A binder for this site must grip a surface of mixed chemistry. The target is a helix-turn-helix transcriptional regulator from Morganella. Its helices and loops set small nonpolar patches among amides and charges, and polar groups are costly to bury unless they find hydrogen-bond partners.

Target sequence: MTNKNIYISAQVGHRIRVIRKSLSISGKQLAQIVGISQQQISRYETGKTTIMVDTLVYISRALNVPVSELLPQHCDNLKTIS

Starting nanobody (VHH): QVQLVESGGGLVQAGGSLRLSCAASGSISNIKMMGWYRQAPGKERELVAAITDTGILVYADSVKGRFTISRDNAKNTVYLQMNSLKPEDTAVYYCNFMTIYNYYSSSGRKRYWGKGTPVTVSS

Predicted structure:
Amino acid sequence: MTNKNIYISAQVGHRIRVIRKSLSISGKQLAQIVGISQQQISRYETGKTTIMVDTLVYISRALNVPVSELLPQHCDNLKTIS
Amino acid sequence: QVQLVESGGGLVQAGGSLRLSCAASGSISNIKMMGWYRQAPGKERELVAAITDTGILVYADSVKGRFTISRDNAKNTVYLQMNSLKPEDTAVYYCNFMTIYNYYSSSGRKRYWGKGTPVTVSS
Repeated sequence: MTNKNIYISAQVGHRIRVIRKSLSISGKQLAQIVGISQQQISRYETGKTTIMVDTLVYISRALNVPVSELLPQHCDNLKTIS
Repeated sequence: QVQLVESGGGLVQAGGSLRLSCAASGSISNIKMMGWYRQAPGKERELVAAITDTGILVYADSVKGRFTISRDNAKNTVYLQMNSLKPEDTAVYYCNFMTIYNYYSSSGRKRYWGKGTPVTVSS
């Protein structure tokens, strides 16, 4: 796992948490909607674990947002110097 | 324009029951989730119960076993049966409908809120 992957996972997890809180949904409630454990939602939201693509789609549907809202929109911080 | 209309709130003694209903006043399609939120004075709004278009039920821990959410798809109506009411259930209850997001256009993503129906549970 590279530093780029750590930053992406952390940004994705942060977006999940921000959107979930804006819906006044607890982490436990999101876990119930997605069909995974509350501990797994917590690991995703804190960037402790990478999220498989299928799981990210399920989370985006549970939050009723396009998957693009969960992805970093500014990837310039992740570019390598060529 | 779609408006949500709540009914069934009021004053009730502890241990009593109330049934809230919420219906859309216009045509609404592709509903992803129907739910009830509540907000007590000085507290943040919380999701009390929700039912998804696939039938997944979600409850707050504080109401599980006492409250039951149900829906009537033919009428776009959601209900909340509240049994064994406690004073801590006192709040304004808000109905919320969320429509399915259109992946290619954000115009299909809407959240509809009712104006709220007060529920007071006296000891």

Residues are numbered sequentially along each chain, not by an antibody scheme. All structures and binding changes described here are a model's predictions, not experimental observations.

Initially, the binder's framework residues Y37, L47 and D61 meet target L23, S24, K28 and Q29. Its CDR2 loop covers target Q29 and I33, while CDR3 reaches target L23, N64 and E69. In CDR1, binder K32 lies near the like charge of target R61. This design is the first running best.

## Variant 1: R109K

The CDR3 replacement R109K leaves computed binding about level. Binder R109 forms a salt bridge with target E69, whereas lysine finds no lasting partner despite keeping the charge. The pose shifts, and binder R111 leaves target L23. These contacts appear dispensable in this setting, and the running best stands.

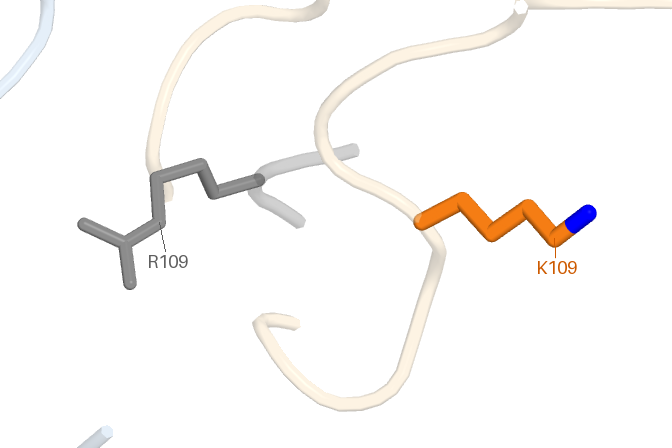
R109K, with the old binder laid onto the new pose and no target residue near enough to draw; close-ups show old side chains gray, new ones orange and target residues blue. These views use one predicted model apiece and draw its polar contacts as dashes; the discussion ignores those that don't recur across predictions.

## Variant 2: I56T

I56T, in CDR2, is predicted to stabilize the complex. Isoleucine rests against target I33, while the smaller threonine only grazes Q32 and I33. Elsewhere, binder R45 gains hydrogen bonds to target S24 and the S22 backbone, and binder R109 to the target V65 backbone. The benefit may come from this resettling rather than from threonine's own contacts. T56 is carried forward.

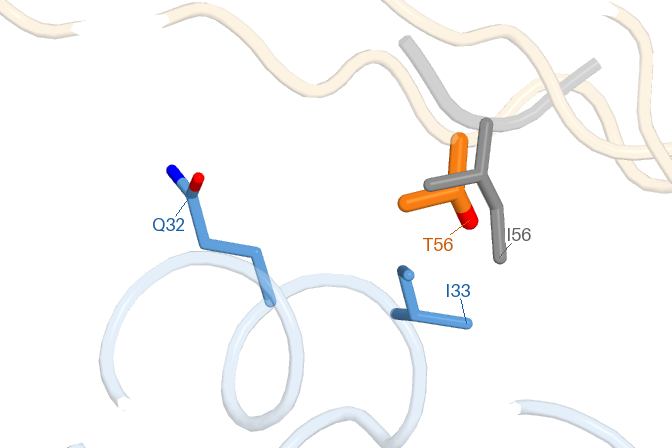
I56T beside target Q32 and I33.

## Variant 3: K32Y

With K32Y in CDR1, computed binding goes down. The lysine has no stable target contact in the running best, and with tyrosine the model cannot place the binder reliably. Removing a positive charge near target R61 is evidently not enough, and the contacts do not explain the loss. K32 stays.

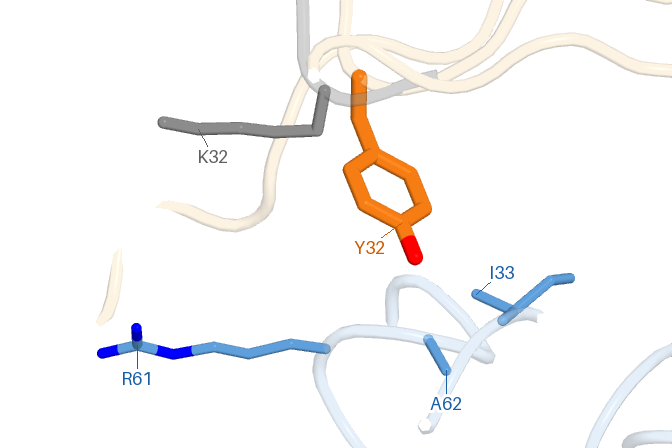
K32Y near target I33, R61 and A62.

## Variant 4: M98I

The CDR3 replacement M98I comes out behind in the prediction. Methionine lies against target N64, but the variant yields no dependable pose. A flexible, unbranched side chain may fit here more easily than one that branches close to the backbone. M98 is retained.

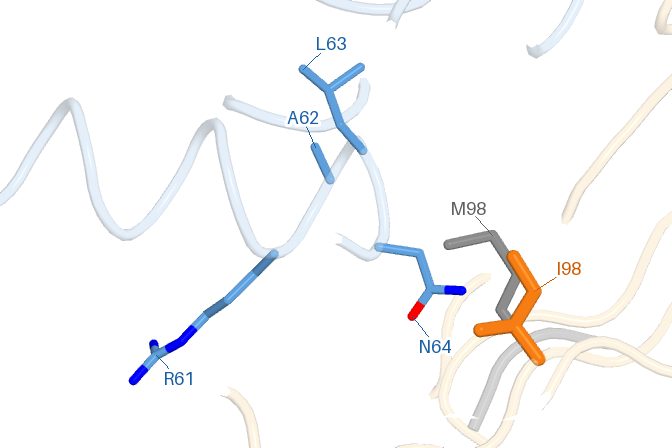
M98I with target R61, A62, L63 and N64.

## Variant 5: R111T

R111T, also in CDR3, makes no clear difference to computed binding. Arginine leans on target L23, whereas the short threonine merely brushes target N64. The arginine's contact therefore seems to contribute little overall. The running best is unchanged.

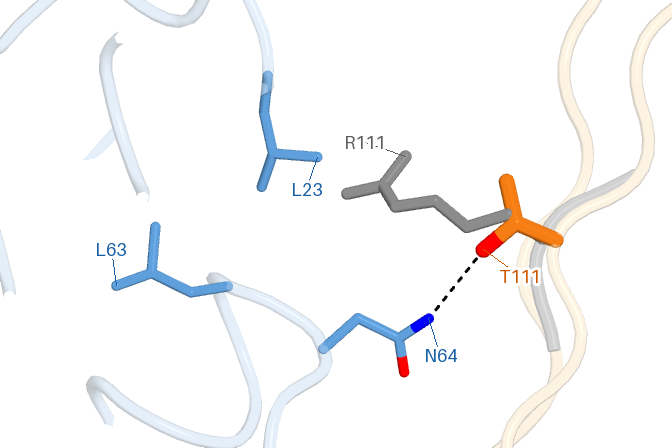
R111T with target L23, L63 and N64.

## Variant 6: K32Y and Y101W

Together, K32Y in CDR1 and Y101W in CDR3 are predicted to stabilize the complex. Neither old residue holds a steady contact. Now binder Y32 lies against target R61 and A62, and W101 covers target P66, although binder K110 loses a backbone hydrogen bond to target N64.

Proline offers a good nonpolar face for an indole ring. Since K32Y alone falls behind, tryptophan may secure a pose in which tyrosine becomes useful, though Y101W is not tested alone. Both are carried forward.

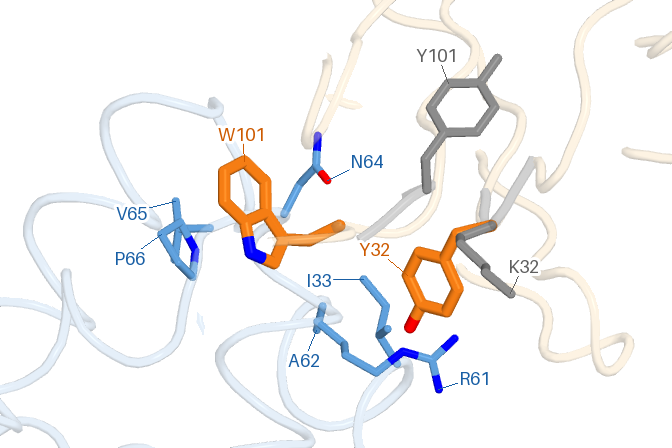
K32Y and Y101W with target I33, R61, A62, N64, V65 and P66.

## Variant 7: R109T

Computed binding goes down sharply with R109T. In the running best, this CDR3 arginine hydrogen-bonds to the backbone of target N64 and lies along N64 and V65. With threonine, which probably lacks the reach, no credible pose emerges. The position tolerated lysine earlier, so length, charge or the altered surroundings may matter. R109 stays.

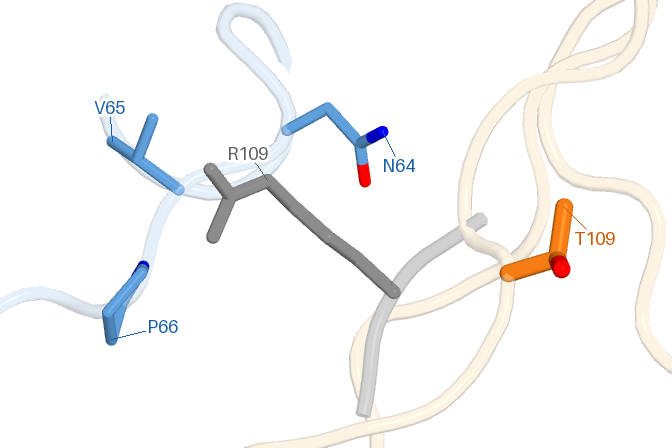
R109T laid onto the earlier design's pose, with target N64, V65 and P66.

## Variant 8: T56I and I100K

Pairing T56I in CDR2 with I100K in CDR3 comes out ahead in the prediction. The restored isoleucine again makes nonpolar contact with target I33, which threonine only skims. K100 lightly touches target N64, where I100 had no steady partner, and binder W101 gains contact with target V65.

The two replacements cannot be credited separately. With the opposite change at 56 favored earlier, the preference there may depend on the rest of the interface. This variant becomes the running best.

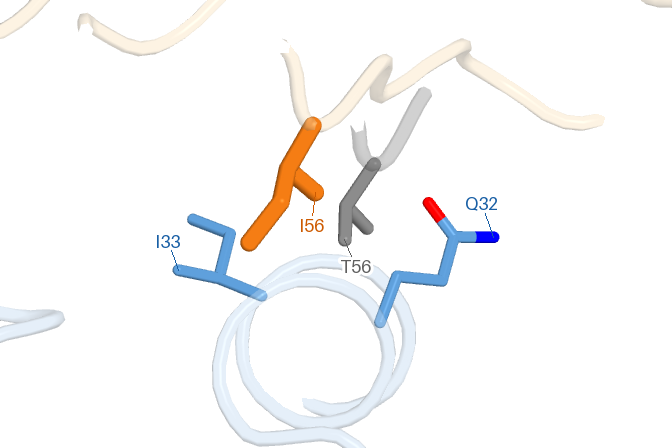
T56I beside target Q32 and I33.

## Variant 9: Y32F and W101F

Y32F with W101F is predicted to destabilize the complex severely. In the running best, binder Y32 hydrogen-bonds to the backbone of target R61 and A62. Phenylalanine keeps ring contact but has no hydroxyl for that bonding. F101 retains the backbone hydrogen bond to target N64 and the contact with P66, but loses tryptophan's packing against N64 and V65.

Binder R109 also loses its hydrogen bond to the target L63 backbone. Either replacement could be responsible, and neither is kept.

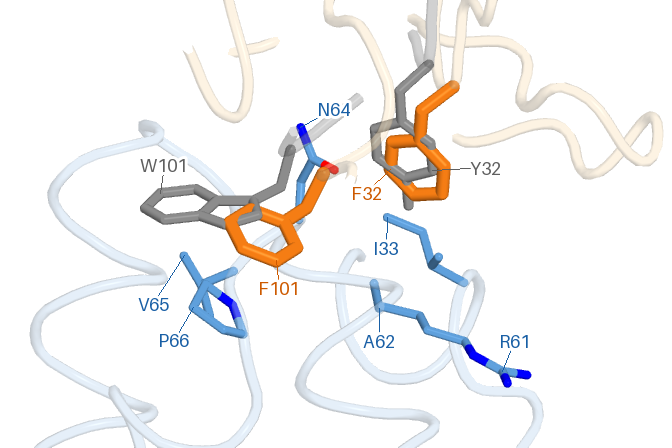
Y32F and W101F with target I33, R61, A62, N64, V65 and P66.

## Variant 10: Y32R and V58A

Computed binding goes down when Y32R is combined with V58A in CDR2. Binder R32 hydrogen-bonds to target N64 instead of the R61 and A62 backbone. A58 keeps valine's contacts with target Q29 and I33 and adds Q32, which also gains a hydrogen bond from the binder Y59 backbone. Binder R109 again lets go of target L63. The gains apparently fail to offset the losses, and both replacements are dropped.

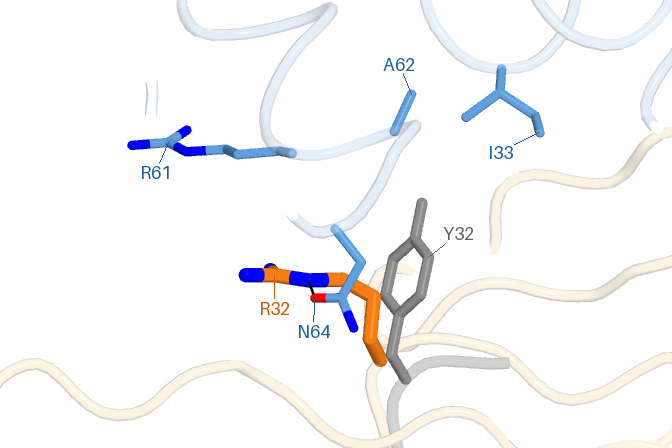
Y32R with target I33, R61, A62 and N64.

## Variant 11: Y32V

On its own, Y32V comes out behind in the prediction. Valine scarcely reaches target N64, giving up tyrosine's packing and its hydrogen bonding to the target backbone. The link between binder R109 and target L63 disappears too. This isolates the value of Y32 alongside W101 and suggests that it also steadies CDR3. Tyrosine stays.

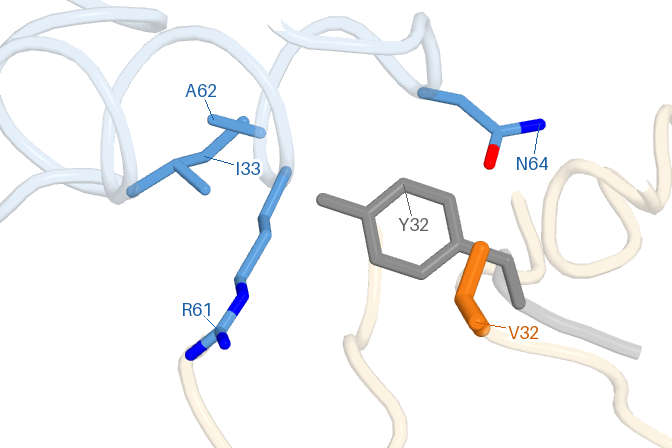
Y32V with target I33, R61, A62 and N64.

## Variant 12: Y32M and V58G

The pair Y32M and V58G sends computed binding steeply down, and the model settles on no trustworthy arrangement. Methionine lacks the hydroxyl that binds the backbone of target R61 and A62, while glycine has no side chain to cover target Q29 and I33. Weakening both patches plausibly explains the drop. The running best stands.

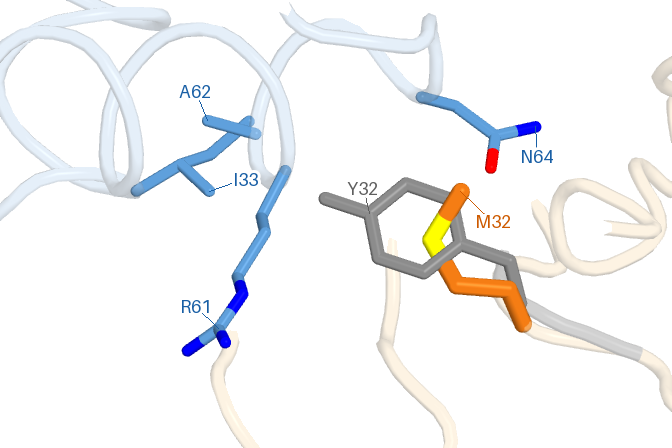
Y32M laid onto the earlier design's pose, with target I33, R61, A62 and N64.

## Variant 13: L57V and K100Y

L57V in CDR2 with K100Y in CDR3 is predicted to destabilize the complex. Binder V57 makes a backbone hydrogen bond to target Q32, which leucine only grazes, and V58 also gains contact there. Y100, like lysine, hardly meets target N64.

However, framework L47 loses its hydrogen bonds to target S24 and Q29 and its packing against Q29. The binder seems to trade a valuable framework grip for a lesser one. Neither replacement is kept.

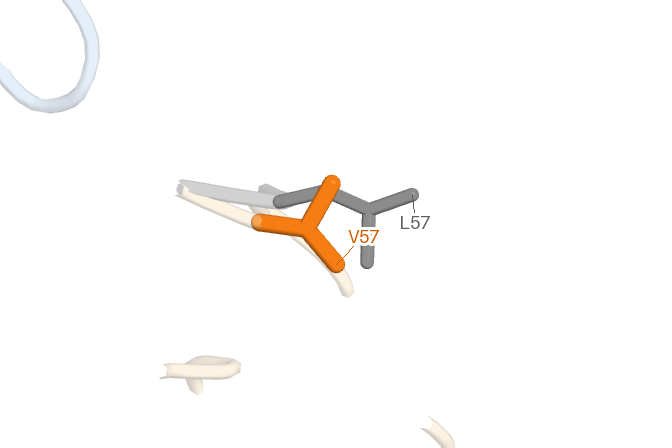
L57V, with no target residue near enough to draw.

## Variant 14: V58Y and W101L

V58Y with W101L comes out far behind in the prediction, with no reliable pose. Tyrosine may be too bulky for valine's place against target Q29 and I33, and leucine is unlikely to match tryptophan's spread over target N64, V65 and P66. Their effects cannot be separated, and both are discarded.

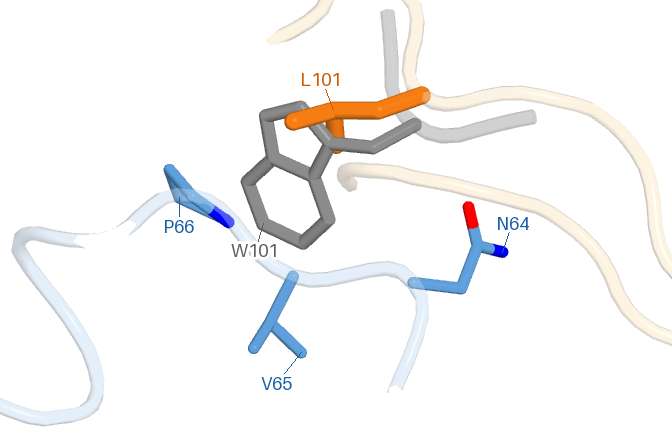
W101L laid onto the earlier design's pose, with target N64, V65 and P66.

## Variant 15: V58Y and Y59W

Computed binding goes down heavily with the adjacent CDR2 replacements V58Y and Y59W. Originally, V58 sits against target Q29 and I33, while Y59 just skims Q29 and Q32. With both enlarged, the binder's placement becomes uncertain. Crowding against the target helix is a reasonable inference, especially as both V58Y variants fare poorly. The running best holds.

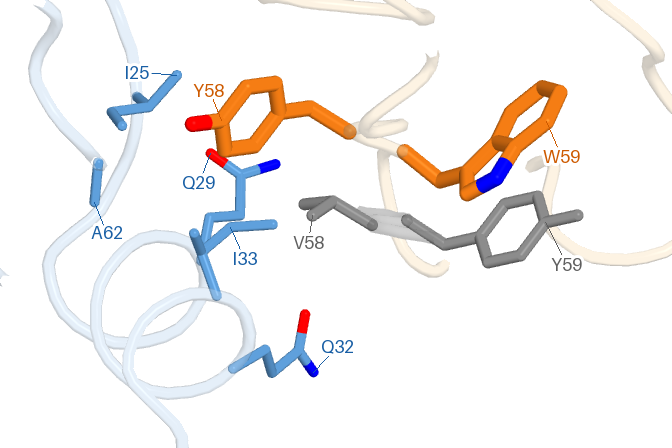
V58Y and Y59W with target I25, Q29, Q32, I33 and A62.

## Variant 16: R111N

R111N, in CDR3, is predicted to stabilize the complex. Arginine by now only brushes target S22 and L23, and asparagine makes no persistent contact, but binder M98 gains contact with L23. Shortening the side chain may let methionine settle against leucine. Threonine gave no such benefit in an earlier background, so size alone may not explain it. N111 is carried forward.

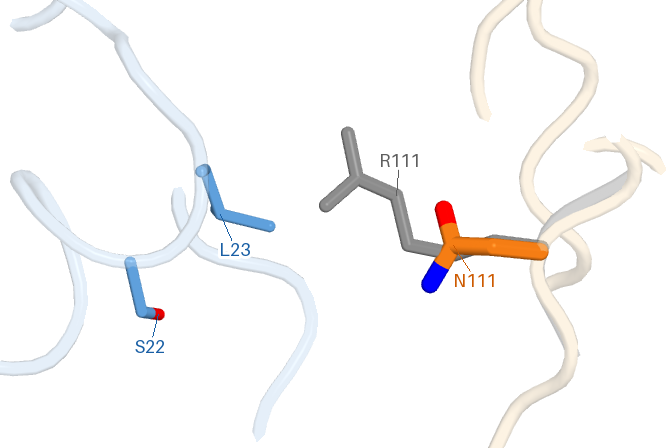
R111N near target S22 and L23.

## Variant 17: Y59F and Y103K

Y59F in CDR2 with Y103K in CDR3 leaves computed binding essentially unchanged. F59 makes a backbone hydrogen bond to target Q32, which tyrosine only grazes, while K103 abandons the ring contact with target P66. Binder M98 also leaves target L23, and W101 leaves V65. Gain and losses may cancel, or each may be small. The running best remains.

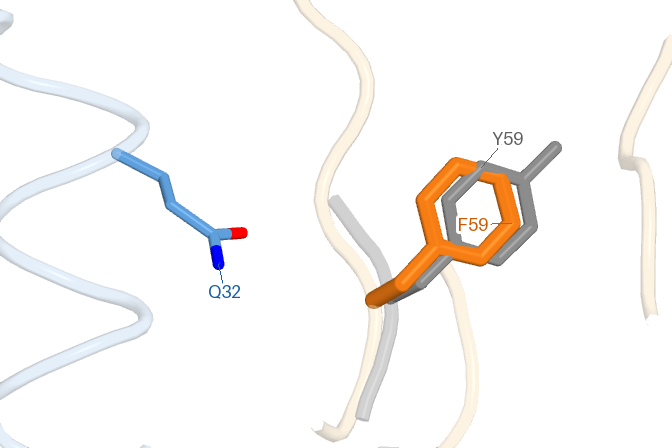
Y59F beside target Q32.

## Variant 18: Y59G

Y59G comes out roughly even in the prediction. Tyrosine's glancing contacts with target Q29 and Q32 give way to a backbone hydrogen bond to Q29, while binder M98 loses contact with target N64. The ring at 59 appears unnecessary, but removing it brings no clear benefit, so Y59 stays.

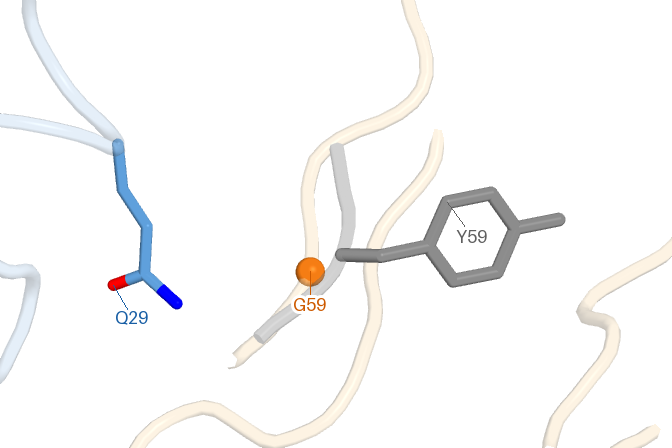
Y59G beside target Q29.

## What the target asks of a binder

The overall best is variant 16, which carries K32Y, I100K, Y101W and R111N relative to the start. Its predicted binding is far better than the starting design's, with moderate confidence in the modelled interface.

Final sequence: QVQLVESGGGLVQAGGSLRLSCAASGSISNIYMMGWYRQAPGKERELVAAITDTGILVYADSVKGRFTISRDNAKNTVYLQMNSLKPEDTAVYYCNFMTKWNYYSSSGRKNYWGKGTPVTVSS

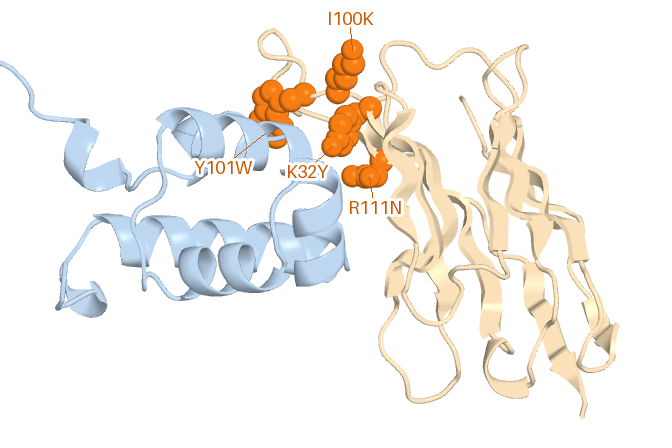
The final complex, with the target pale blue, the binder pale orange and side chains that differ from the start as orange spheres.

The predictions favor a binder that pairs packing with hydrogen bonds to the target's backbone from R61 to P66. They favor tyrosine at binder position 32 to bond with target R61 and A62, together with a broad tryptophan at 101 over N64, V65 and P66. A long arginine at 109 reaches the backbone of target L63 and N64, and flexible methionine at 98 spans target L23 and N64.

Around target Q29 and I33, the favored design uses modest aliphatic residues, V58 and I56, although the preference at 56 seems to vary with context. Its framework residues Y37, R45, L47 and D61 hold target L23 to Q29 through hydrogen bonds, packing and a salt bridge to K28. Position 59 tolerates losing its ring, and 111 does better with asparagine than arginine without needing a target contact.

The predictions argue against shortening 109 to threonine, branching at 98, or giving up Y32 once W101 is present. Paired replacements also caution against shrinking 101, placing bulk or glycine at 58, and gaining CDR2 contacts at the expense of the framework's grip.